Engineer: The target is arrestin domain-containing protein 3-like isoform X1 from Narcine bancroftii, possibly just one domain of it: MGKVKKFAIVYDRPVYSSGEWVTGRIVVELTDQIEVTALKMHAKGQEYVRWTERHGSSKHRHTRVYTQKLRYFKHKYWIIGSESEEVTVLQSGRHEYPFSLVLPHVPPLPSSFKDHYGNVSYWMTAKLHRPWKLRAKVKEEFTVFNQIDINSPGLLEPLMATDEKTICCWCCASGPIILNAKIERKGYIVGKNRKH

The starting binder is a nanobody: QVQLVESGGGLVQAGGSLRLSCAASGITFRIRKMGWYRQAPGKERELVAGIFSRSGYTYYADSVKGRFTISRDNAKNTVYLQMNSLKPEDTAVYYCAAGFSVLTDDFYWGQGTQVTVSS

Predicted starting complex, target first:
């Protein structure tokens, strides 16, 4: 608590693609020495969607809420820790722990995306465990960009029909799902407007 | 499942000593840490002392350092808390806790034993 001045994840680059190495470091900055049981890290990529459907007649209508979660990957790493569960002493000052993770290449990861009805998110979490103390936790997202999302024919074609969730996914191997019916065209990539 | 039975509590005058015991039974081979917590009336339960099963690492709250000693007997699956130089502020119900991980605070708990220190 008071002895841990900084606990952070710092990436080497802001954007990554499938098959690339996500690299960076965990920074732990201490004002005094501490005892550490473990320093752990995990990396995760997933999508989450939420939608509602109305069922029944106009007189007996009810609403159901549906959710779906698809995990692309989850990897866990031990940076400090042992099977003997011995406590490691870290001296005051700045400590940096490099990490590297190759992203899955097959199937290609979808681009990062956030919307009212869902998201595609990638992040790392680091946990610093001290004996009998509340663990410190830091979470830092990173961005994944999928070239196929931009170069696929039809992804730039907006759909404002009553069943709009179907048009942006017909590059079905790779594209993000457009869950929002609002055509509020933003989320531009470098040098080009991105729709859905 | 693990069951924990505390004993050794009682009434003692300030400056006195007590020795608490906590006997564990059940799937005790999975226990990775044991500790003593205490709770005074109207207060939150707080960690007093703890011990890791594999490394033997011990921890003490600042309020009891130098006065209390935690130890264990692996053969009996029992953890002890020797409490010396007791103060009225040490008055509380003392609970034994056992966990299957040194990284989490998911504990099995004993029923508690009352320690009362009169001034």
């Amino acid at each position: 608590m008071g002895k841990v001045k900084k606990f952070a994840i710092v990436y080497d680059r802001p954007v990554y693609s499938s098959g690339e190495w996500v690299t960076g470091r965990i920074v732990v900055e201490l004002t005094d020495q501490i005892e550490v049981t473990a320093l752990k890290m995990h990396a995760k990529g997933q999508e989450y969607v939420r939608w509602t459907e109305r069922h029944g007649s106009s007189k007996h209508r009810h609403t159901r809420v549906y959710t779906q979660k698809l995990r692309y990957f989850k990897h866990k790493y031990w940076i400090i820790g042992s099977e003997s569960e011995e406590v490691t002493v870290l001296q005051s000052g700045r400590h940096e722990y490099p990490f590297s993770l190759v992203l899955p290449h097959v199937p290609p990861l979808p681009s990062s995306f956030k919307d009212h009805y869902g998201n595609v998110s990638y992040w790392m979490t680091a946990k610093l465990h001290r004996p009998w103390k509340l663990r410190a936790k830091v979470k830092e997202e990173f961005t994944v960009f999928n070239q196929i999302d931009i170069n696929s024919p039809g992804l730039l074609e907006p759909l404002m029909a009553t069943d709009e969730k179907t048009i942006c996914c017909w590059c079905c191997a790779s594209g993000p799902i457009i869950l929002n019916a609002k055509i509020e065209r933003k989320g531009y990539i470098v040098g080009k407007n991105r729709k859905h | 499942q693990v069951q924990l039975v505390e004993s050794g509590g009682g009434l003692v005058q300030a400056g006195g000593s007590l020795r608490l015991s906590c006997a564990a039974s059940g799937i005790t081979f999975r226990i990775r840490k044991m500790g003593w917590y205490r709770q005074a009336p109207g207060k939150e339960r707080e960690l007093v002392a703890g011990i890791f099963s594999r490394s033997g690492y011990t921890y003490y709250a600042d309020s009891v350092k130098g006065r209390f000693t935690i130890s264990r007997d692996n053969a009996k699956n029992t953890v002890y808390l020797q409490m010396n130089s007791l103060k009225p502020e040490d008055t509380a119900v003392y609970y034994c806790a056992a966990g299957f991980s040194v990284l989490t605070d998911d504990f099995y708990w004993g029923q508690g034993t009352q320690v009362t220190v009169s001034s």

With residues numbered sequentially along each chain, how does it sit?

Analyst: All structures and binding changes here are computed predictions, not observations. The nanobody's K33, Y37, L47, F52, Y59 and F107 gather around the target's W132. In CDR1, R32 forms a salt bridge with target E85. In CDR2, R54 and S55 hydrogen-bond to the backbone of target E83 and E85, and Y57 to target E35. CDR3's V102 and L103 rest on target T37.

Engineer: What does I51L+L103F do?

Analyst: It is predicted to bind better and becomes the current lead. F103 keeps leucine's contacts with target T37 and H129, including the backbone hydrogen bond to H129, and also reaches A38, K40 and W78. The broader ring plausibly covers these strands better. Position 51 in CDR2 only grazes target W132 either way, though the two mutations aren't separated.

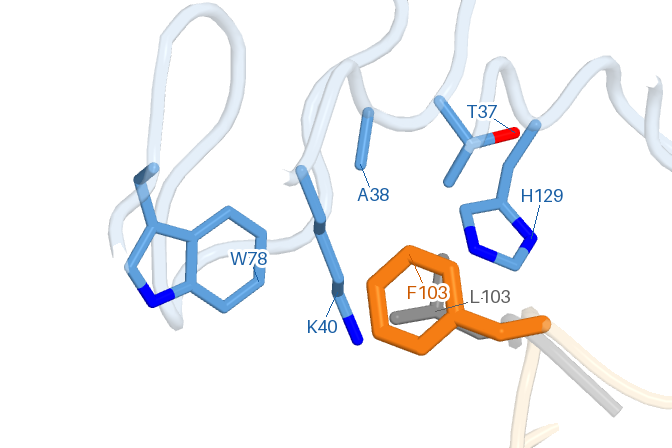
L103F beside target T37, A38, K40, W78 and H129, with the old side chain gray, the new one orange and target residues blue. Each close-up shows one of several predicted models, with close polar atoms joined by dashes; some don't hold up in repeat predictions, and the text doesn't count them.

Engineer: And G50T+F107Y?

Analyst: Predicted binding is greatly reduced, with no reliable pose. In the lead, F107 lies against target W132 and CDR2's G50 just brushes it. Added bulk or polarity may disturb the tryptophan's seat.

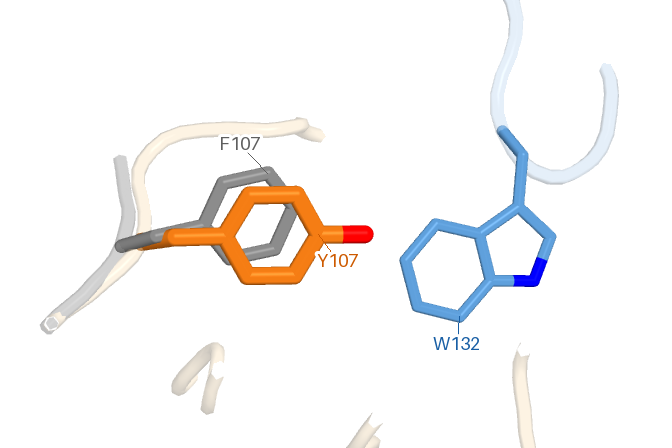
F107Y near target W132, overlaid on the lead's pose.

Engineer: How about R54N+F103Y?

Analyst: That variant is predicted to bind worse. N54 hydrogen-bonds to target E85, but arginine's bond to the E83 backbone is gone. Y103 covers the same residues as phenylalanine yet loses the backbone bond to target H129. Either loss could matter.

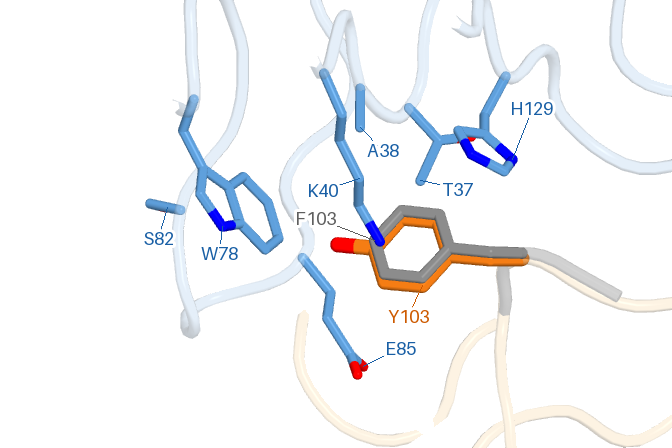
F103Y with target T37, A38, K40, W78 and H129.

Engineer: What happens with K33V+R54H?

Analyst: The pair is predicted to be strongly deleterious, and its placement is uncertain. Shorter side chains may fail to reach target W132, which K33 lies against, and the E83 backbone, which R54 bonds to.

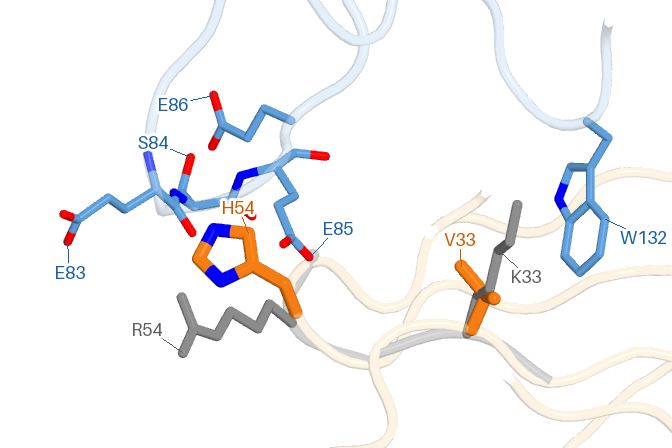
K33V+R54H near target E83, E85 and W132, overlaid on the lead's pose.

Engineer: And R32L+V102G?

Analyst: It is predicted to bind much worse, without a dependable pose. Leucine cannot make R32's salt bridge to target E85, and glycine lacks the side chain V102 sets against target T37 and E85. Both could weaken the hold on that glutamate.

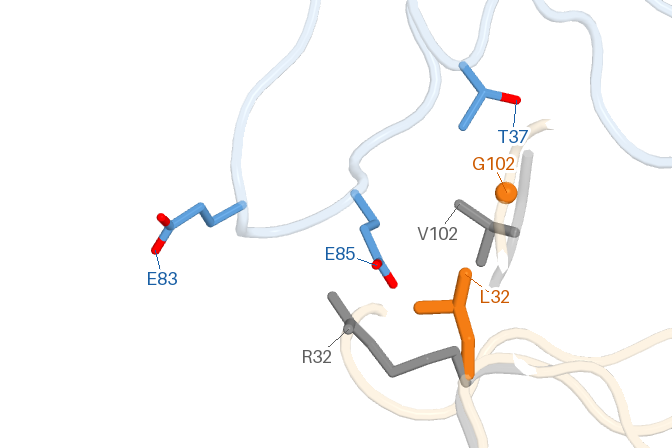
R32L+V102G near target T37 and E85, overlaid on the lead's pose.

Engineer: What about R32K+S55G?

Analyst: Predicted binding is sharply reduced. K32 preserves the salt bridge to target E85, but G55 gives up serine's contacts with the E85 backbone and E86. The binder's R54 also lets go of that loop, and its Y37 leaves target W132. New contacts elsewhere apparently don't compensate.

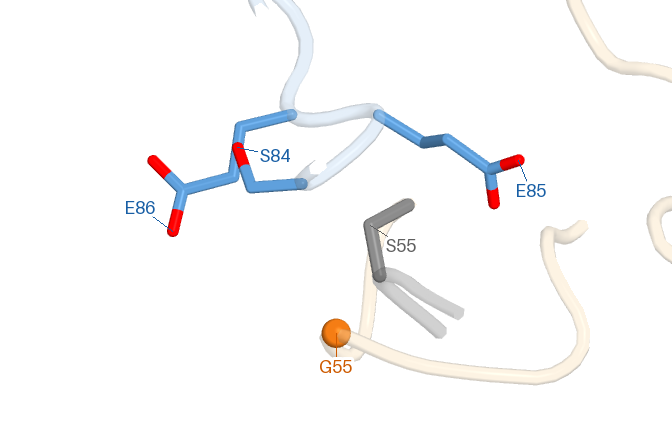
S55G beside target S84, E85 and E86.

Engineer: How does R54K+Y57H fare?

Analyst: It is predicted to bind far worse. The hydrogen bonds to the target's E83 backbone and E35 survive. However, K54 shifts from E85 to S84, the smaller H57 stops packing against E35 and P131, and the binder's S55 loses its contacts. Keeping those two bonds seems insufficient without the surrounding fit.

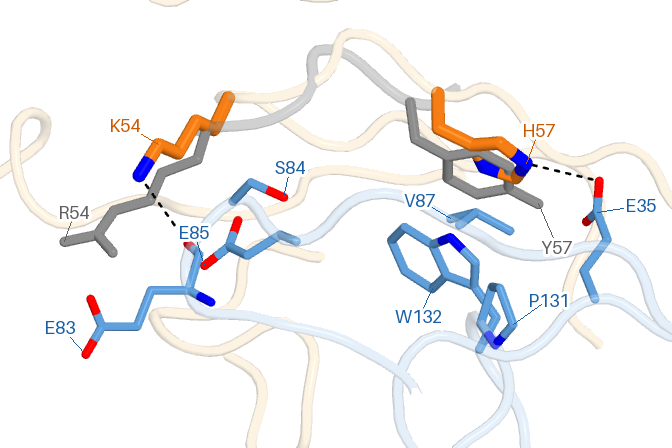
R54K+Y57H with target E35, E83, S84, E85, V87 and P131.

Engineer: And M34K+Y57F?

Analyst: This one is predicted to be deleterious. F57 still covers target E35, V87 and P131, but has no hydroxyl to bond with E35. That is a plausible cause, although CDR1's position 34, hardly touching the target before or after, could contribute.

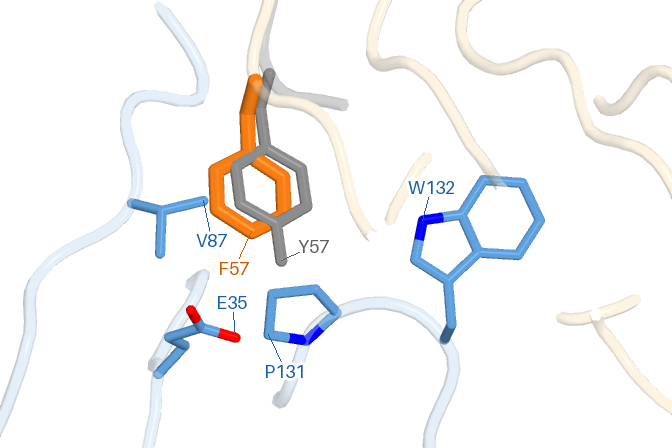
Y57F against target E35, V87 and P131.

Engineer: What does R32K+G50Q give?

Analyst: Predicted binding is heavily reduced, and no trustworthy pose emerges. Lysine at 32 could bridge to target E85 earlier, so glutamine might be crowding W132. But that earlier variant also fared badly, so R32K remains suspect.

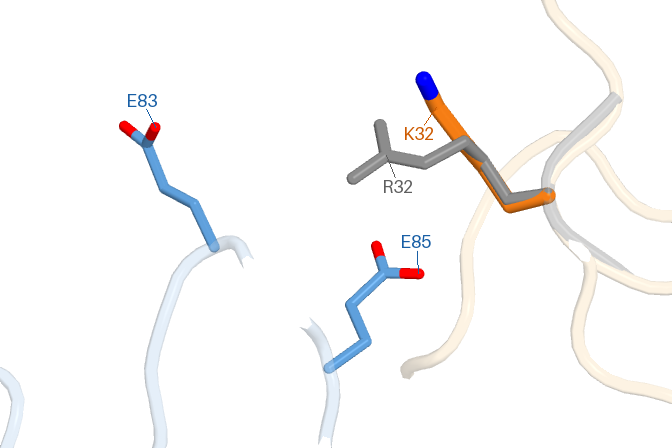
R32K near target E83 and E85, overlaid on the lead's pose.

Engineer: And K33L+S55L?

Analyst: It is predicted to bind much worse, with its position unresolved. Leucine at 55 has no hydroxyl to offer the target's E85 backbone, and at 33 it may fit W132 less well than lysine's flexible chain.

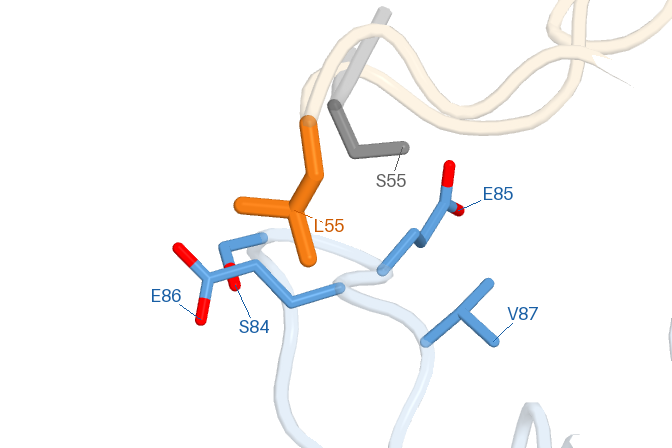
S55L near target S84, E85, E86 and V87, overlaid on the lead's pose.

Engineer: What about K33Y+S55G?

Analyst: The combination is predicted to be highly deleterious, again without a reliable pose. It replaces the lysine beside target W132 with a rigid ring and removes the serine side chain at the acidic loop. Neither effect is isolated.

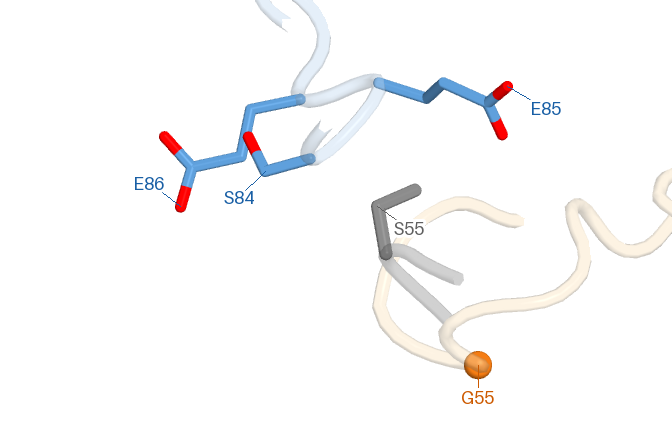
S55G near target S84, E85 and E86, overlaid on the lead's pose.

Engineer: How does F52Y+Y59K do?

Analyst: Predicted binding is improved, and both mutations join the current lead. Y52 retains the ring's contacts with target V87, P131 and W132, and now touches and hydrogen-bonds to T37. K59 stays against target W132, adds P131 and forms a salt bridge with E35. Each seems to gain a polar partner without sacrificing packing.

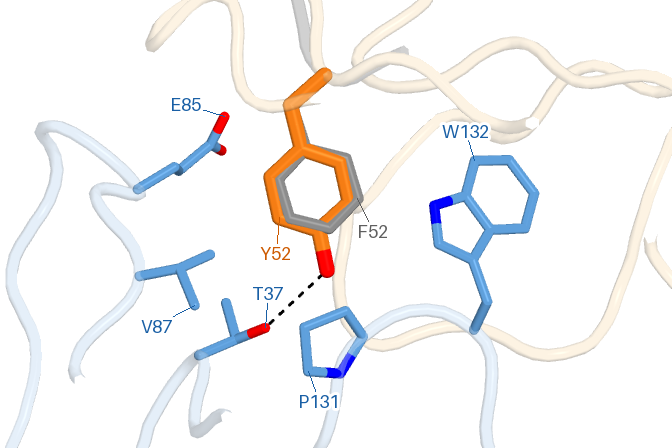
F52Y with target T37, V87, P131 and W132.

Engineer: And M34I+Y57N?

Analyst: It is predicted to bind far worse, and the pose is doubtful. Asparagine is probably too small to cover target E35, V87 and P131 as Y57 does. M34 has almost no target contact to lose.

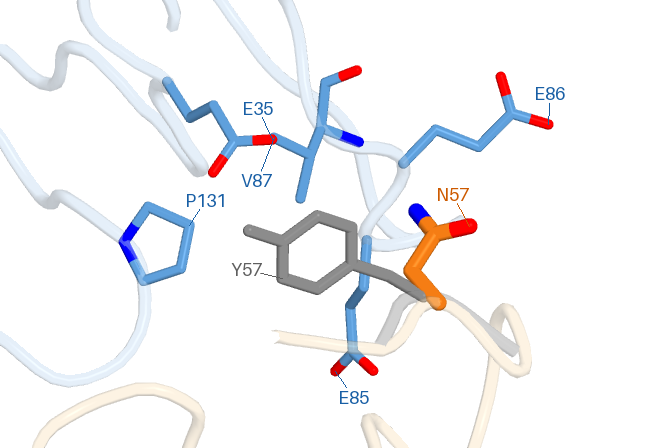
Y57N near target E35, V87 and P131, overlaid on the lead's pose.

Engineer: What happens with G35D+G50R?

Analyst: Predicted binding is greatly reduced, with no settled placement. Both binder glycines, in CDR1 and CDR2, lie at the edge of target W132. They may leave room for its ring, which charged side chains would fill.

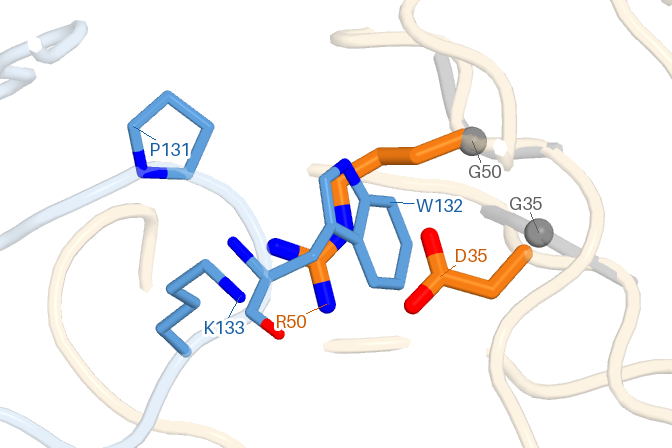
G35D+G50R near target P131, W132 and K133, overlaid on the lead's pose.

Engineer: And G50F+V102H?

Analyst: That is predicted to be strongly deleterious, with an uncertain pose. Histidine may not fit where V102 meets target T37 and E85. Threonine, glutamine, arginine and phenylalanine at 50 all accompany large predicted losses, suggesting limited space, though each comes with another mutation.

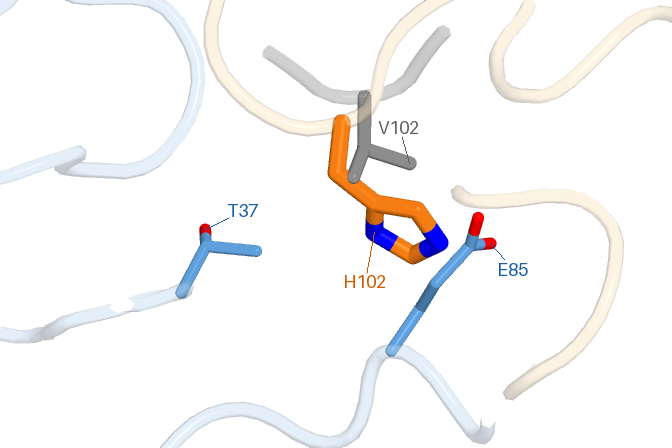
V102H near target T37 and E85, overlaid on the lead's pose.

Engineer: What about M34R+D105L?

Analyst: It is predicted to bind better, so the current lead takes both. In CDR3, D105 scarcely reaches target K133 and L134, whereas L105 nestles against both and W132. A hydrophobic side chain likely suits those nonpolar surfaces, including the lysine's stem. R34 stays peripheral like methionine, and its share is unknown.

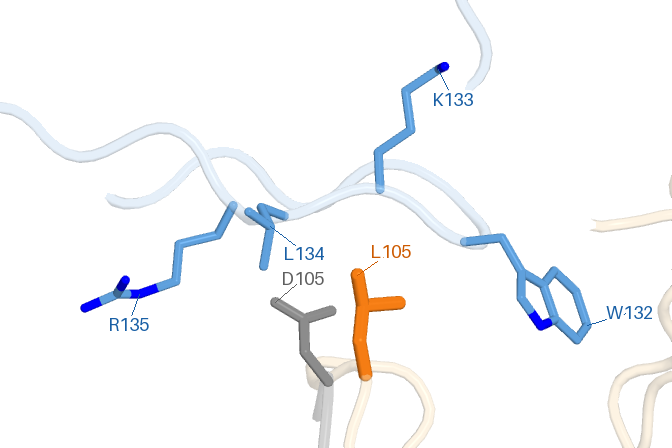
D105L beside target W132, K133 and L134.

Engineer: And R34W+L51V?

Analyst: The pair is predicted to be roughly neutral, so the lead stays. Both positions only skim target W132, before and after. The binder's Y37 trades packing on W132 for a hydrogen bond, and its K59 leaves target P131, with little net effect.

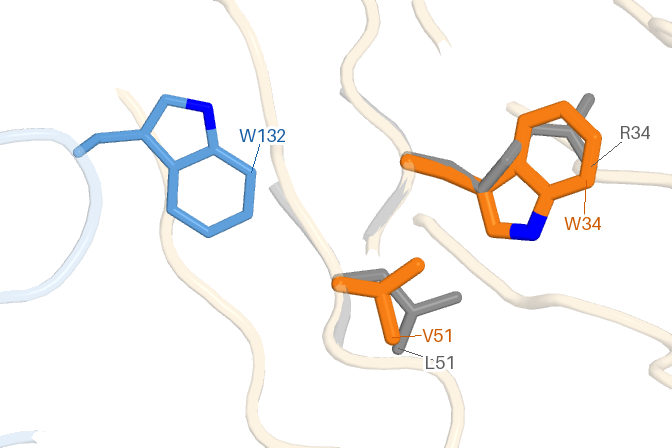
R34W+L51V near target W132.

Engineer: What does K33L+Y57L do?

Analyst: It is predicted to bind much worse, with no dependable pose. Leucine at 57 can't hydrogen-bond to target E35 and offers less surface to V87 and P131. Losing K33 beside target W132 may add to that.

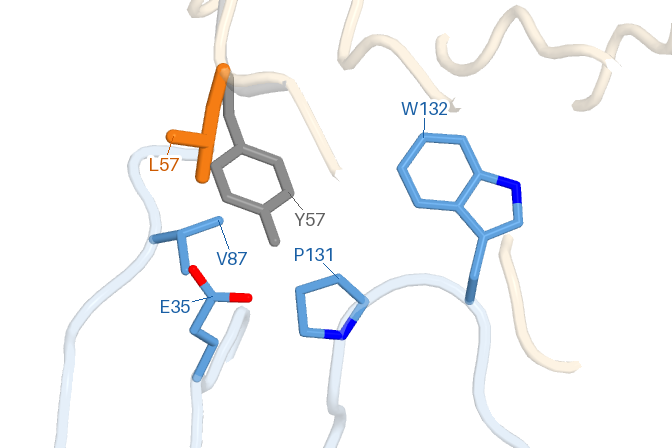
Y57L near target E35, V87, P131 and W132, overlaid on the lead's pose.

Engineer: Which design comes out best overall?

Analyst: The one carrying M34R+I51L+F52Y+Y59K+L103F+D105L, predicted to bind far better than the start, with a confidently modelled interface: QVQLVESGGGLVQAGGSLRLSCAASGITFRIRKRGWYRQAPGKERELVAGLYSRSGYTKYADSVKGRFTISRDNAKNTVYLQMNSLKPEDTAVYYCAAGFSVFTLDFYWGQGTQVTVSS

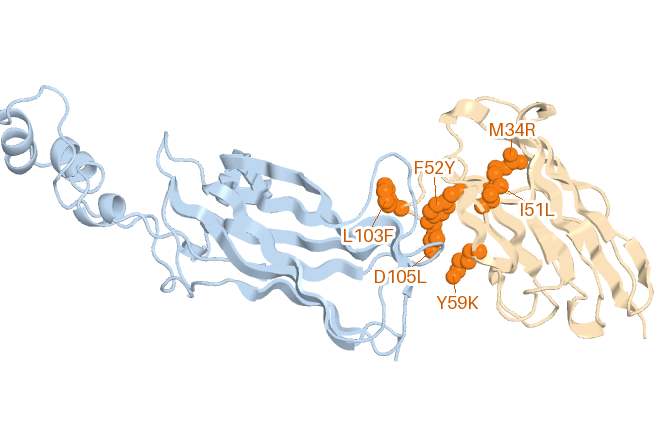
The final complex, target pale blue and binder pale orange, with side chains that differ from the start as orange spheres.

Engineer: What does this target want from a binder?

Analyst: The predictions favor enclosing target W132 with the binder's K33, Y37, L47, Y52, K59, L105 and F107, while leaving 35 and 50 as glycine. Along the target's strands, they favor compact V102 on T37, the F103 ring spanning T37 to W78 and H129, and packing paired with polar bonds: Y52 to T37, and Y57 and K59 to E35. The acidic E83–E86 loop suits the binder's R32, R54 and S55.

Binder positions 34 and 51 look tolerant. Since mutations come in pairs, individual blame is tentative, but the predictions argue against adding bulk at 35 or 50, replacing K33 or the residues holding the acidic loop, and taking the ring or hydroxyl from Y57.